# A nanobody against a bacterial ACB domain, mutation by mutation

The target was a bacterial ACB domain-containing protein, named for the small helical acyl-CoA-binding fold. The site comprised several helices and two adjoining loops, and the binder was a 123-residue nanobody.

Target sequence: MSDTKKKFEAAAAAVLKAKKDPGSDMKLKLYAHYKQGTEGDVQGDKPGFTDFVNRAKYEAWAKLKGMSADDAQNAYIKLVDRITRE

Starting nanobody: EVQLVESGGGLVQPGGSLTLSCAASGFPVSYFLNAWYRQAPGKKRELVAGILNEDNKLYMDSVKGRFTISRDNAKNSVYLQMNSLRAEDTAVYYCATIALILDPGKLGDRDLWGQGTLVTVSS

A model of the two together, with the target as the first chain:
């Protein structure tokens, strides 16, 4: 893991080339790990019920609270690797 | 082409039940966020219930315990079971499917809506 950030940036570029739609659950996981790996713990107030999409985003990111940037980046790399091998 | 078609609306007495159906064609509903919205005359459209999967469902407070959202992937359909209906539930009900659009640091969205099905609760 000598260059996790380099692999993470490469994974971020590669994710756009996935051939199959990985589904909403996987997209939320990817989003959450990217945010945790670049911005740390979830920020701002939980969106209100009427903002369904932003609430889903917030809750996915909030699940990762306390995860280190390195761990979040490694998890992101694995998720991208999984969806791009298909 | 991509479509959502709602059905199951109608006239029902208070305390009654209805099942709304939302049939999708052109895409698998399981890949998206799915939701039911409603709009009563003169009111804003409001989120009623939403589903990511069987383990992650959301309901507005006024319908909790009375309404159940569900999804049948084999039939490519989303349902809203409405029990213990009240006059205040009278509205046009809309099925919505939200496609998430992945960028590295963002998650965009694009929604698709049905044309709506009318539910009238009247004594």
């Amino acid at each position: 893991m000598s260059d996790t950030k380099k692999k993470f940036e490469a994974a971020a570029a590669a994710v756009l080339k996935a051939k199959k739609d990985p589904g909403s659950d996987m997209k939320l996981k990817l989003y959450a790990h990217y945010k945790q790996g670049t911005e740390g713990d979830v920020q701002g107030d939980k969106p209100g019920f009427t903002d369904f999409v932003n609430r889903a985003k917030y809750e996915a990111w909030a699940k990762l609270k306390g995860m280190s940037a390195d761990d979040a980046q490694n998890a992101y790399i694995k998720l991208v690797d999984r969806i791009t091998r298909e | 082409e991509v479509q959502l078609v709602e059905s199951g609306g109608g006239l029902v007495q208070p305390g009654g039940s209805l099942t709304l159906s939302c049939a999708a064609s052109g895409f698998p509903v399981s890949y998206f966020l799915n939701a039911w919205y409603r709009q009563a005359p003169g009111k804003k459209r409001e989120l009623v219930a939403g589903i990511l999967n069987e383990d992650n469902k959301l309901y507005m407070d006024s319908v909790k315990g009375r309404f159940t959202i569900s999804r049948d992937n084999a039939k490519n359909s989303v349902y809203l079971q409405m029990n213990s209906l009240r006059a205040e539930d009278t509205a046009v009900y809309y099925c919505a499917t939200i496609a998430l659009i992945l960028d590295p640091g963002k998650l965009g969205d694009r929604d698709l809506w049905g044309q709506g099905t009318l539910v009238t609760v009247s004594s």

All structures and binding effects described here were computed, and none was measured. Residues are numbered sequentially along each chain, without an antibody numbering scheme.

In the starting model, CDR1 lay along target residues Asp21 to Ser24. Side chains from all three CDRs and the framework gathered around the target's Phe49 and Phe52, while CDR3 stretched across its Lys27 and Leu28 towards Leu16. Each step mutated the best design so far, called the reference, and was judged against it.

## CDR1 and the surroundings of target Phe52

Step 1 was Tyr31→Asp in the binder's CDR1. The tyrosine had rested against target Asp21 and Gly23, with a hydrogen bond between its backbone and that of Ser24. The mutation was predicted to leave binding essentially unchanged, and the reference stayed. Aspartate gave up the packing but kept the backbone bond and added another hydrogen bond to Ser24, suggesting that the main chain mattered more here than the ring.

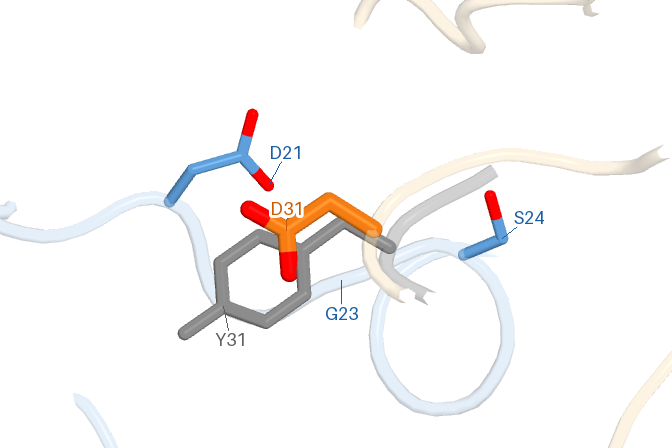
Binder Tyr31→Asp beside target Asp21, Gly23 and Ser24, with the old side chain in gray, the new one in orange and the target's residues in blue. These views use one predicted model apiece and draw its polar contacts as dashes; the text counts only contacts that most of the models share.

Step 2, Gly50→Trp, replaced a CDR2 glycine that only grazed target Phe52. The variant lost predicted affinity and was set aside. It could not be placed reliably on the target, so its contacts were unknown, but an indole may simply have needed more room than there was beside Phe52.

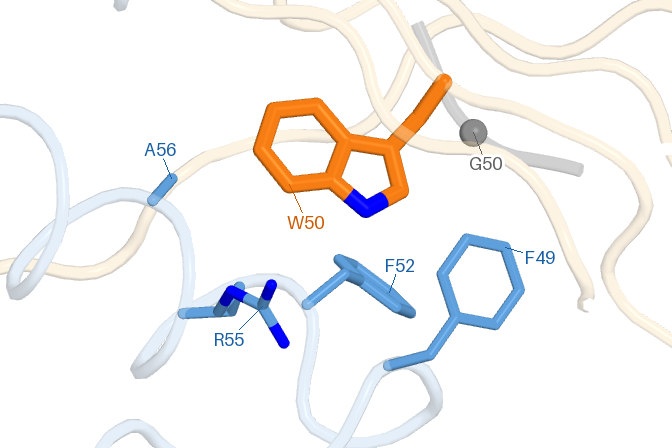
Binder Gly50→Trp with target Phe49, Phe52, Arg55 and Ala56.

Step 3 made Leu33→Asn in CDR1, where the leucine had leaned on target Phe52. The prediction was for a poorer binder than the reference, with no dependable binding mode. Asparagine is close to leucine in size, so the likely cost lay in presenting a polar amide to an aromatic ring.

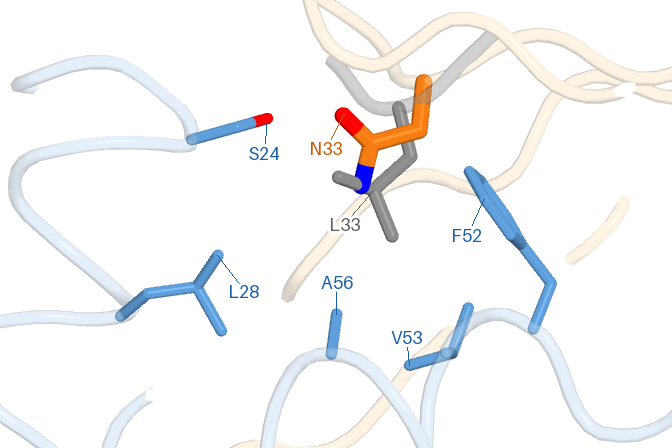
Binder Leu33→Asn with target Ser24, Leu28, Phe52, Val53 and Ala56.

## The hydrophobic face across the three CDRs

Step 4 combined Leu58→Asn, Leu100→Tyr and Leu107→Gln. Binder Leu58 had covered target Phe49 and Phe52. In CDR3, Leu100 had contacted target Ser24, Lys27 and Leu28, and Leu107 the target's Lys27, Leu28, Tyr31 and Lys57; the two also had backbone hydrogen bonds to Lys27 and Lys57, respectively. With these mutations made, recognition was expected to deteriorate. No convincing complex emerged. Losing three aliphatic contacts was a plausible cause, but the blame could not be divided.

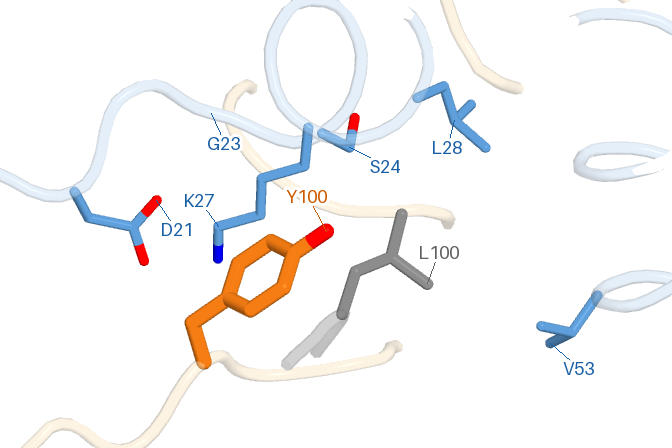
Binder Leu100→Tyr, with the variant laid onto the earlier design's pose, near target Ser24, Lys27, Leu28 and Val53.

Step 5 brought together Leu33→Phe, Gly50→Leu and Asn53→His. The leucine had sat against target Phe52, while the glycine and asparagine had just reached target Phe52 and Asp25, respectively. Computed binding strength seemed lower than for the reference, and the geometry was uncertain. All three side chains grew, so crowding was a reasonable guess, without implicating any one of them.

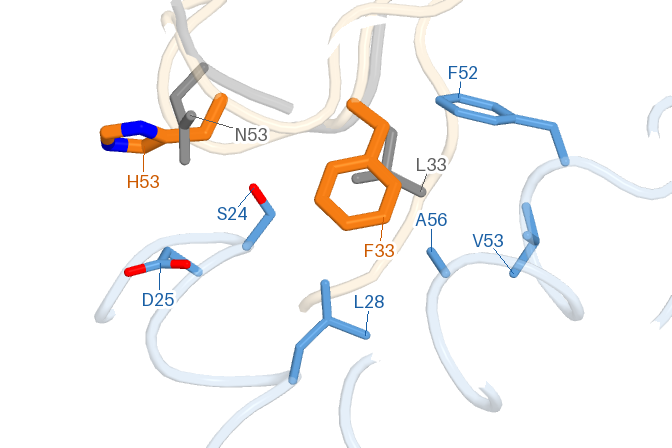
Binder Leu33→Phe and Asn53→His, superposed on the earlier design's pose, with target Ser24, Asp25, Leu28 and Phe52.

Step 6 was Ile98→Arg in CDR3, at a residue in contact with target Phe52 and Val53. It weakened predicted binding, leaving the starting design as the reference. The variant found no well-defined position, and I suspect a long, charged side chain was a poor partner for those two nonpolar residues.

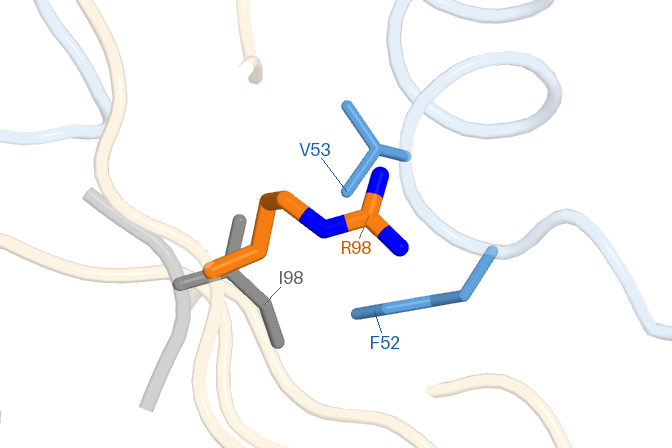
Binder Ile98→Arg with target Phe52 and Val53.

## CDR2 opposite target Phe52 and Ala56

Step 7, Leu52→Val, shortened a binder side chain that had touched target Ala56. The variant gained predicted affinity and became the reference. Valine lay against target Phe52 instead, and the neighbouring binder Asn53 acquired a hydrogen bond to target Asp25. The smaller, β-branched residue probably let CDR2 settle differently, so part of the benefit may have arisen next door.

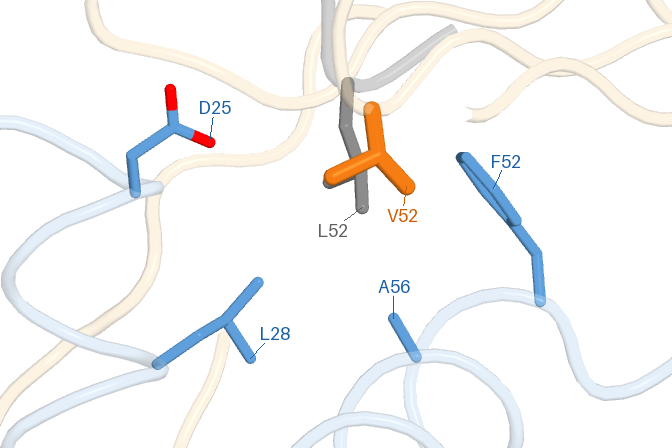
Binder Leu52→Val with target Asp25, Leu28, Phe52 and Ala56.

Step 8 introduced Gly50→Leu into the Val52 design, where the glycine still skimmed target Phe52. This was modelled as a far poorer binder than the reference, without a trustworthy pose. Unlike step 5, it isolated the leucine, and suggested that hydrophobicity could not make up for bulk at this position.

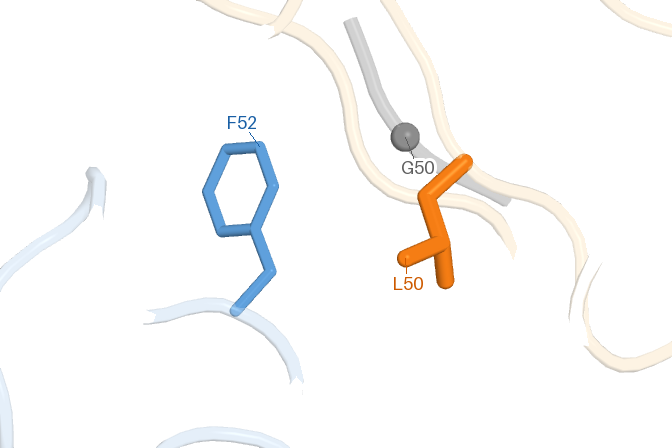
Binder Gly50→Leu beside target Phe52.

Step 9 tried Gly50→Arg at the same glancing contact with target Phe52. With arginine there, predicted recognition deteriorated sharply. Its placement was unresolved, though putting a charge among hydrophobic groups could have compounded a shortage of space.

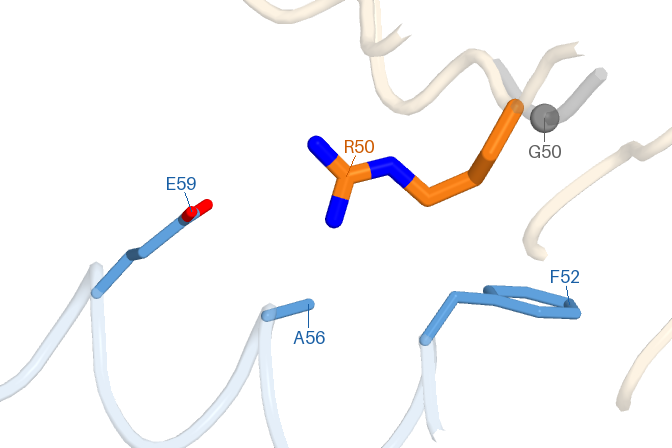
Binder Gly50→Arg with target Phe52, Ala56 and Glu59.

Step 10, Gly50→Tyr, offered target Phe52 an aromatic neighbour in place of that glycine. Binding strength seemed far lower than for the reference in the calculation, again with no secure pose, and Gly50 stayed. Aromatic, aliphatic and charged replacements had all fared worse, which pointed to size or to a backbone that needed glycine. Small replacements were not tested.

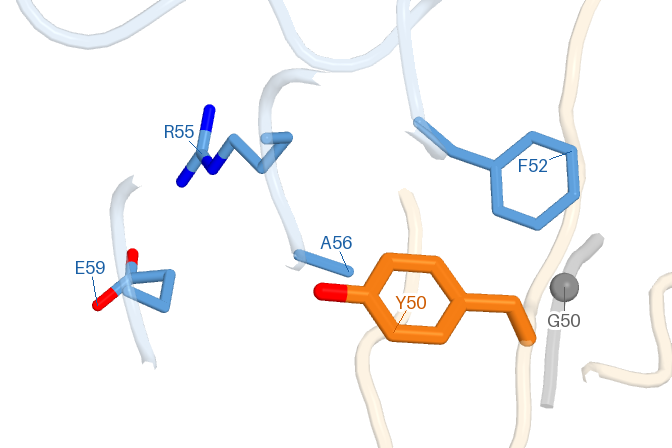
Binder Gly50→Tyr with target Phe52, Arg55, Ala56 and Glu59.

## CDR3 and CDR1 along target Leu16 to Tyr31

Step 11 made Asp103→Glu in CDR3, where the aspartate had only brushed target Leu16. The mutation greatly strengthened predicted binding and was carried forward. Glutamate made equally little contact with Leu16, and binder Pro104 actually lost its contacts with target Ala12 and Tyr34. The contacts did not explain this large gain.

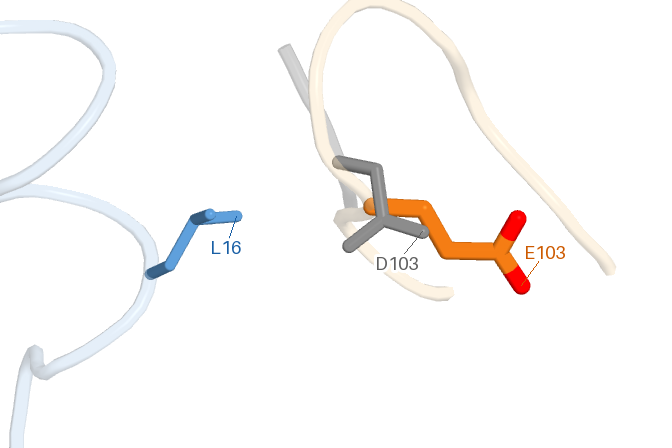
Binder Asp103→Glu beside target Leu16.

Step 12 was Phe32→Asn in CDR1, at a residue in marginal contact with target Ser24. The variant lost computed affinity and was dropped. Asn32 made a backbone hydrogen bond to Ser24, but binder Ile98 came away from target Phe52. The phenylalanine may have helped position the binder's own loops, a role that one extra hydrogen bond would not replace.

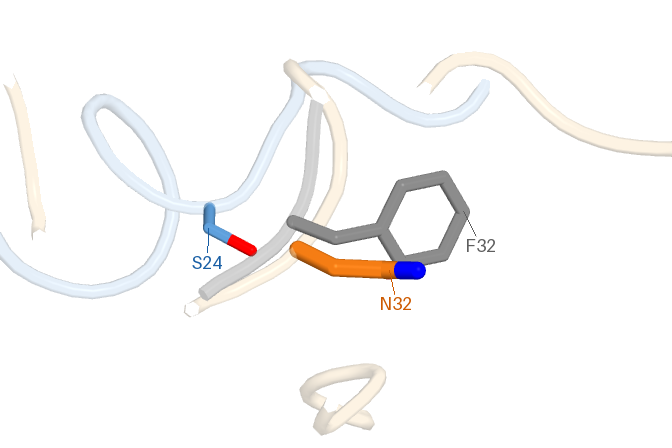
Binder Phe32→Asn beside target Ser24.

Step 13 combined Phe32→Leu, Leu100→Val and Leu107→Asn. Phe32 had scarcely met target Ser24, whereas both leucines had lain across target Lys27 and Leu28, with Leu107 also reaching the target's Tyr31 and Lys57. The result was likely a far poorer binder than the reference, according to a prediction that gave no reliable pose. As in step 4, both CDR3 leucines had been replaced, which cast suspicion on their loss without isolating either.

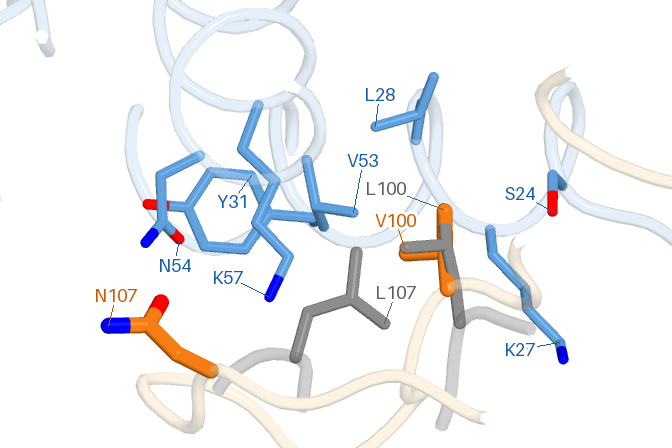
Binder Leu100→Val and Leu107→Asn with the target's Ser24, Lys27, Leu28, Tyr31 and Lys57.

Step 14 combined Tyr31→Lys, Lys106→Gly and Asp109→Ser. The binder's tyrosine had lain against target Asp21 and Gly23 and hydrogen-bonded to Ser24. Lys106 had lightly touched the target's own Tyr31, and Asp109 had rested on target Val53. With all three made, recognition was predicted to improve, and this became the reference.

Lys31 kept the Gly23 and Ser24 interactions and hydrogen-bonded to the backbone of target Asp21. Gly106 and Ser109 retained their predecessors' contacts, while binder Val52 picked up target Leu28. The new bond, a more flexible CDR3 or the removal of a charge beside Val53 could each have helped.

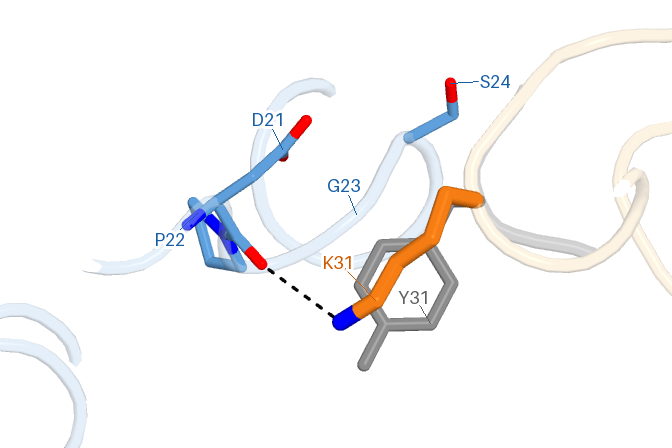
Binder Tyr31→Lys with target Asp21, Pro22, Gly23 and Ser24.

## Around the rim of the site

Step 15 tested Leu58→Asn alone, at the CDR2 leucine covering target Phe49 and Phe52. Modelled binding strength seemed higher than for the reference, and the mutation was kept. Asn58 retained only a faint contact with Phe49. However, binder Asn56 gained a hydrogen bond to target Glu59, and binder Val52 exchanged target Leu28 for Ala56. CDR2 had apparently reseated in a way that outweighed the lost packing. This also made the CDR3 mutations the likelier culprits in step 4, although the background differed.

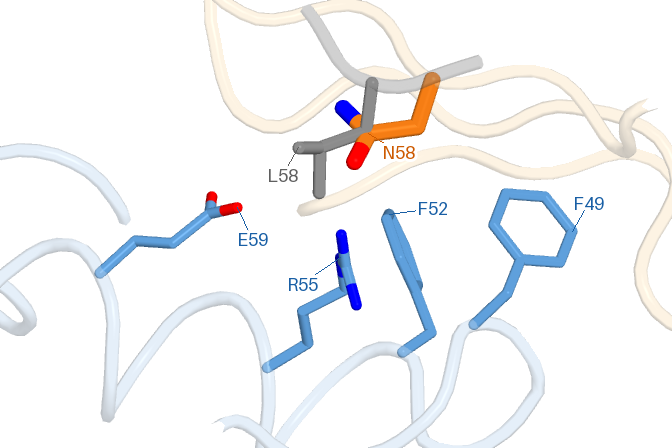
Binder Leu58→Asn with target Phe49, Phe52, Arg55 and Glu59.

Step 16, Leu102→Trp, enlarged a CDR3 residue that by then contacted target Lys27 and Leu30. It weakened binding in the model and was not retained. Tryptophan kept both partners and reached target Leu16, but binder Pro104 lost Leu16 and binder Leu107 lost target Leu28. The big ring seemed to win its extra contact by displacing the rest of the loop.

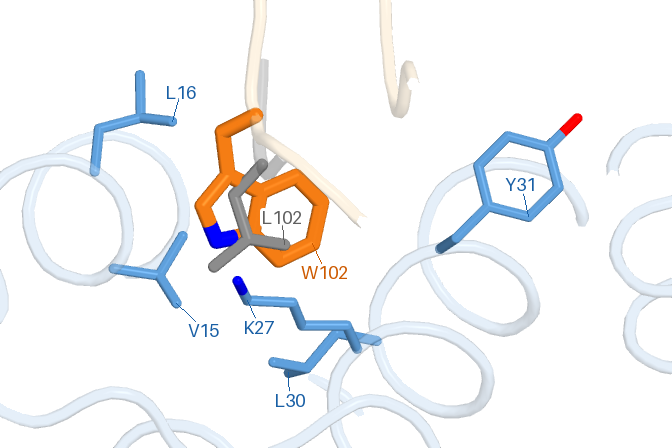
Binder Leu102→Trp with the target's Val15, Leu16, Lys27, Leu30 and Tyr31.

Step 17 was Asn58→Gln, lengthening the amide at the edge of target Phe49. The variant roughly kept its predicted affinity, so the reference retained Asn58. Glutamine formed a hydrogen bond to target Glu59, but such a bond may do little more than replace those to water.

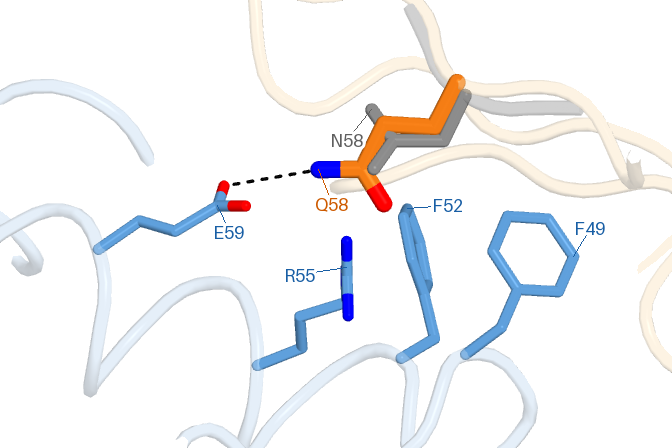
Binder Asn58→Gln with target Phe49, Phe52, Arg55 and Glu59.

Step 18 combined Lys31→Arg, Phe32→His and Asp55→Gly. Lys31 had engaged target Asp21, Gly23 and Ser24, Phe32 had grazed Asp21 and Ser24, and Asp55 had no persistent target contact. The variant was predicted to be about on par with the reference, which stood. Arg31 kept the backbone bond to Ser24 and lay against Asp21, losing the Asp21 hydrogen bond and the Gly23 contact. His32 just reached Ser24, and Gly55 still had no steady partner. Histidine may have preserved a ring's supporting role, although offsetting effects could not be excluded.

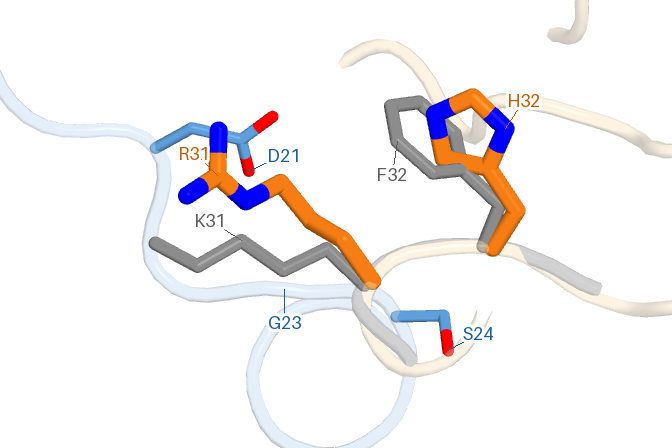
Binder Lys31→Arg and Phe32→His with target Asp21, Gly23 and Ser24.

## The interface as a whole

The best design was the one from step 15, carrying Tyr31→Lys, Leu52→Val, Leu58→Asn, Asp103→Glu, Lys106→Gly and Asp109→Ser. It was predicted to bind far better than the start, with a confidently modelled interface.

Final nanobody: EVQLVESGGGLVQPGGSLTLSCAASGFPVSKFLNAWYRQAPGKKRELVAGIVNEDNKNYMDSVKGRFTISRDNAKNSVYLQMNSLRAEDTAVYYCATIALILEPGGLGSRDLWGQGTLVTVSS

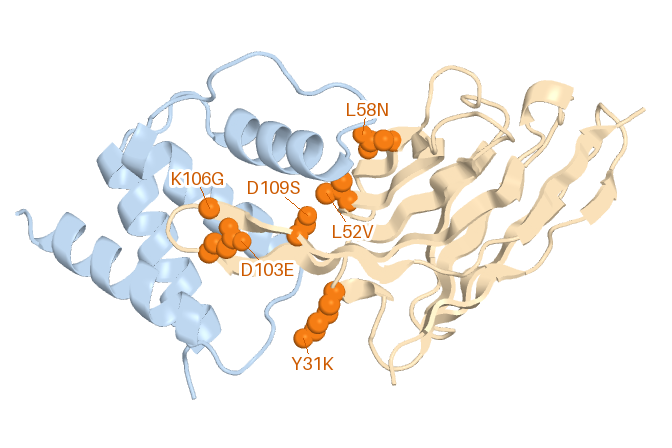
The whole final complex, with the target in pale blue, the binder in pale orange and side chains that differ from the start as orange spheres.

The predictions favored a nonpolar, closely fitted seat for target Phe52, built from binder Leu33, Ala35, Leu47, Val52 and Ile98, with Leu47 and Met60 covering target Phe49. They also favored leucines at binder positions 100, 102 and 107 around target Lys27, Leu28 and Leu30, secured by backbone hydrogen bonds to Lys27 and Lys57, though positions 100 and 107 were never tested singly.

Polar residues suited the rim, where binder Lys31, Asn53 and Asn56 hydrogen-bonded to target Asp21, Asp25 and Glu59, respectively. Binder position 31 accepted varied side chains while keeping its backbone bond to target Ser24. Position 58 preferred an amide to leucine, and position 103 strongly preferred glutamate to aspartate, for no visible reason.

On these predictions, the things to avoid in the binder were bulk in place of Gly50, asparagine at 32 or 33, arginine at 98 and tryptophan at 102. An added contact was no guarantee of improvement, particularly when it cost packing elsewhere.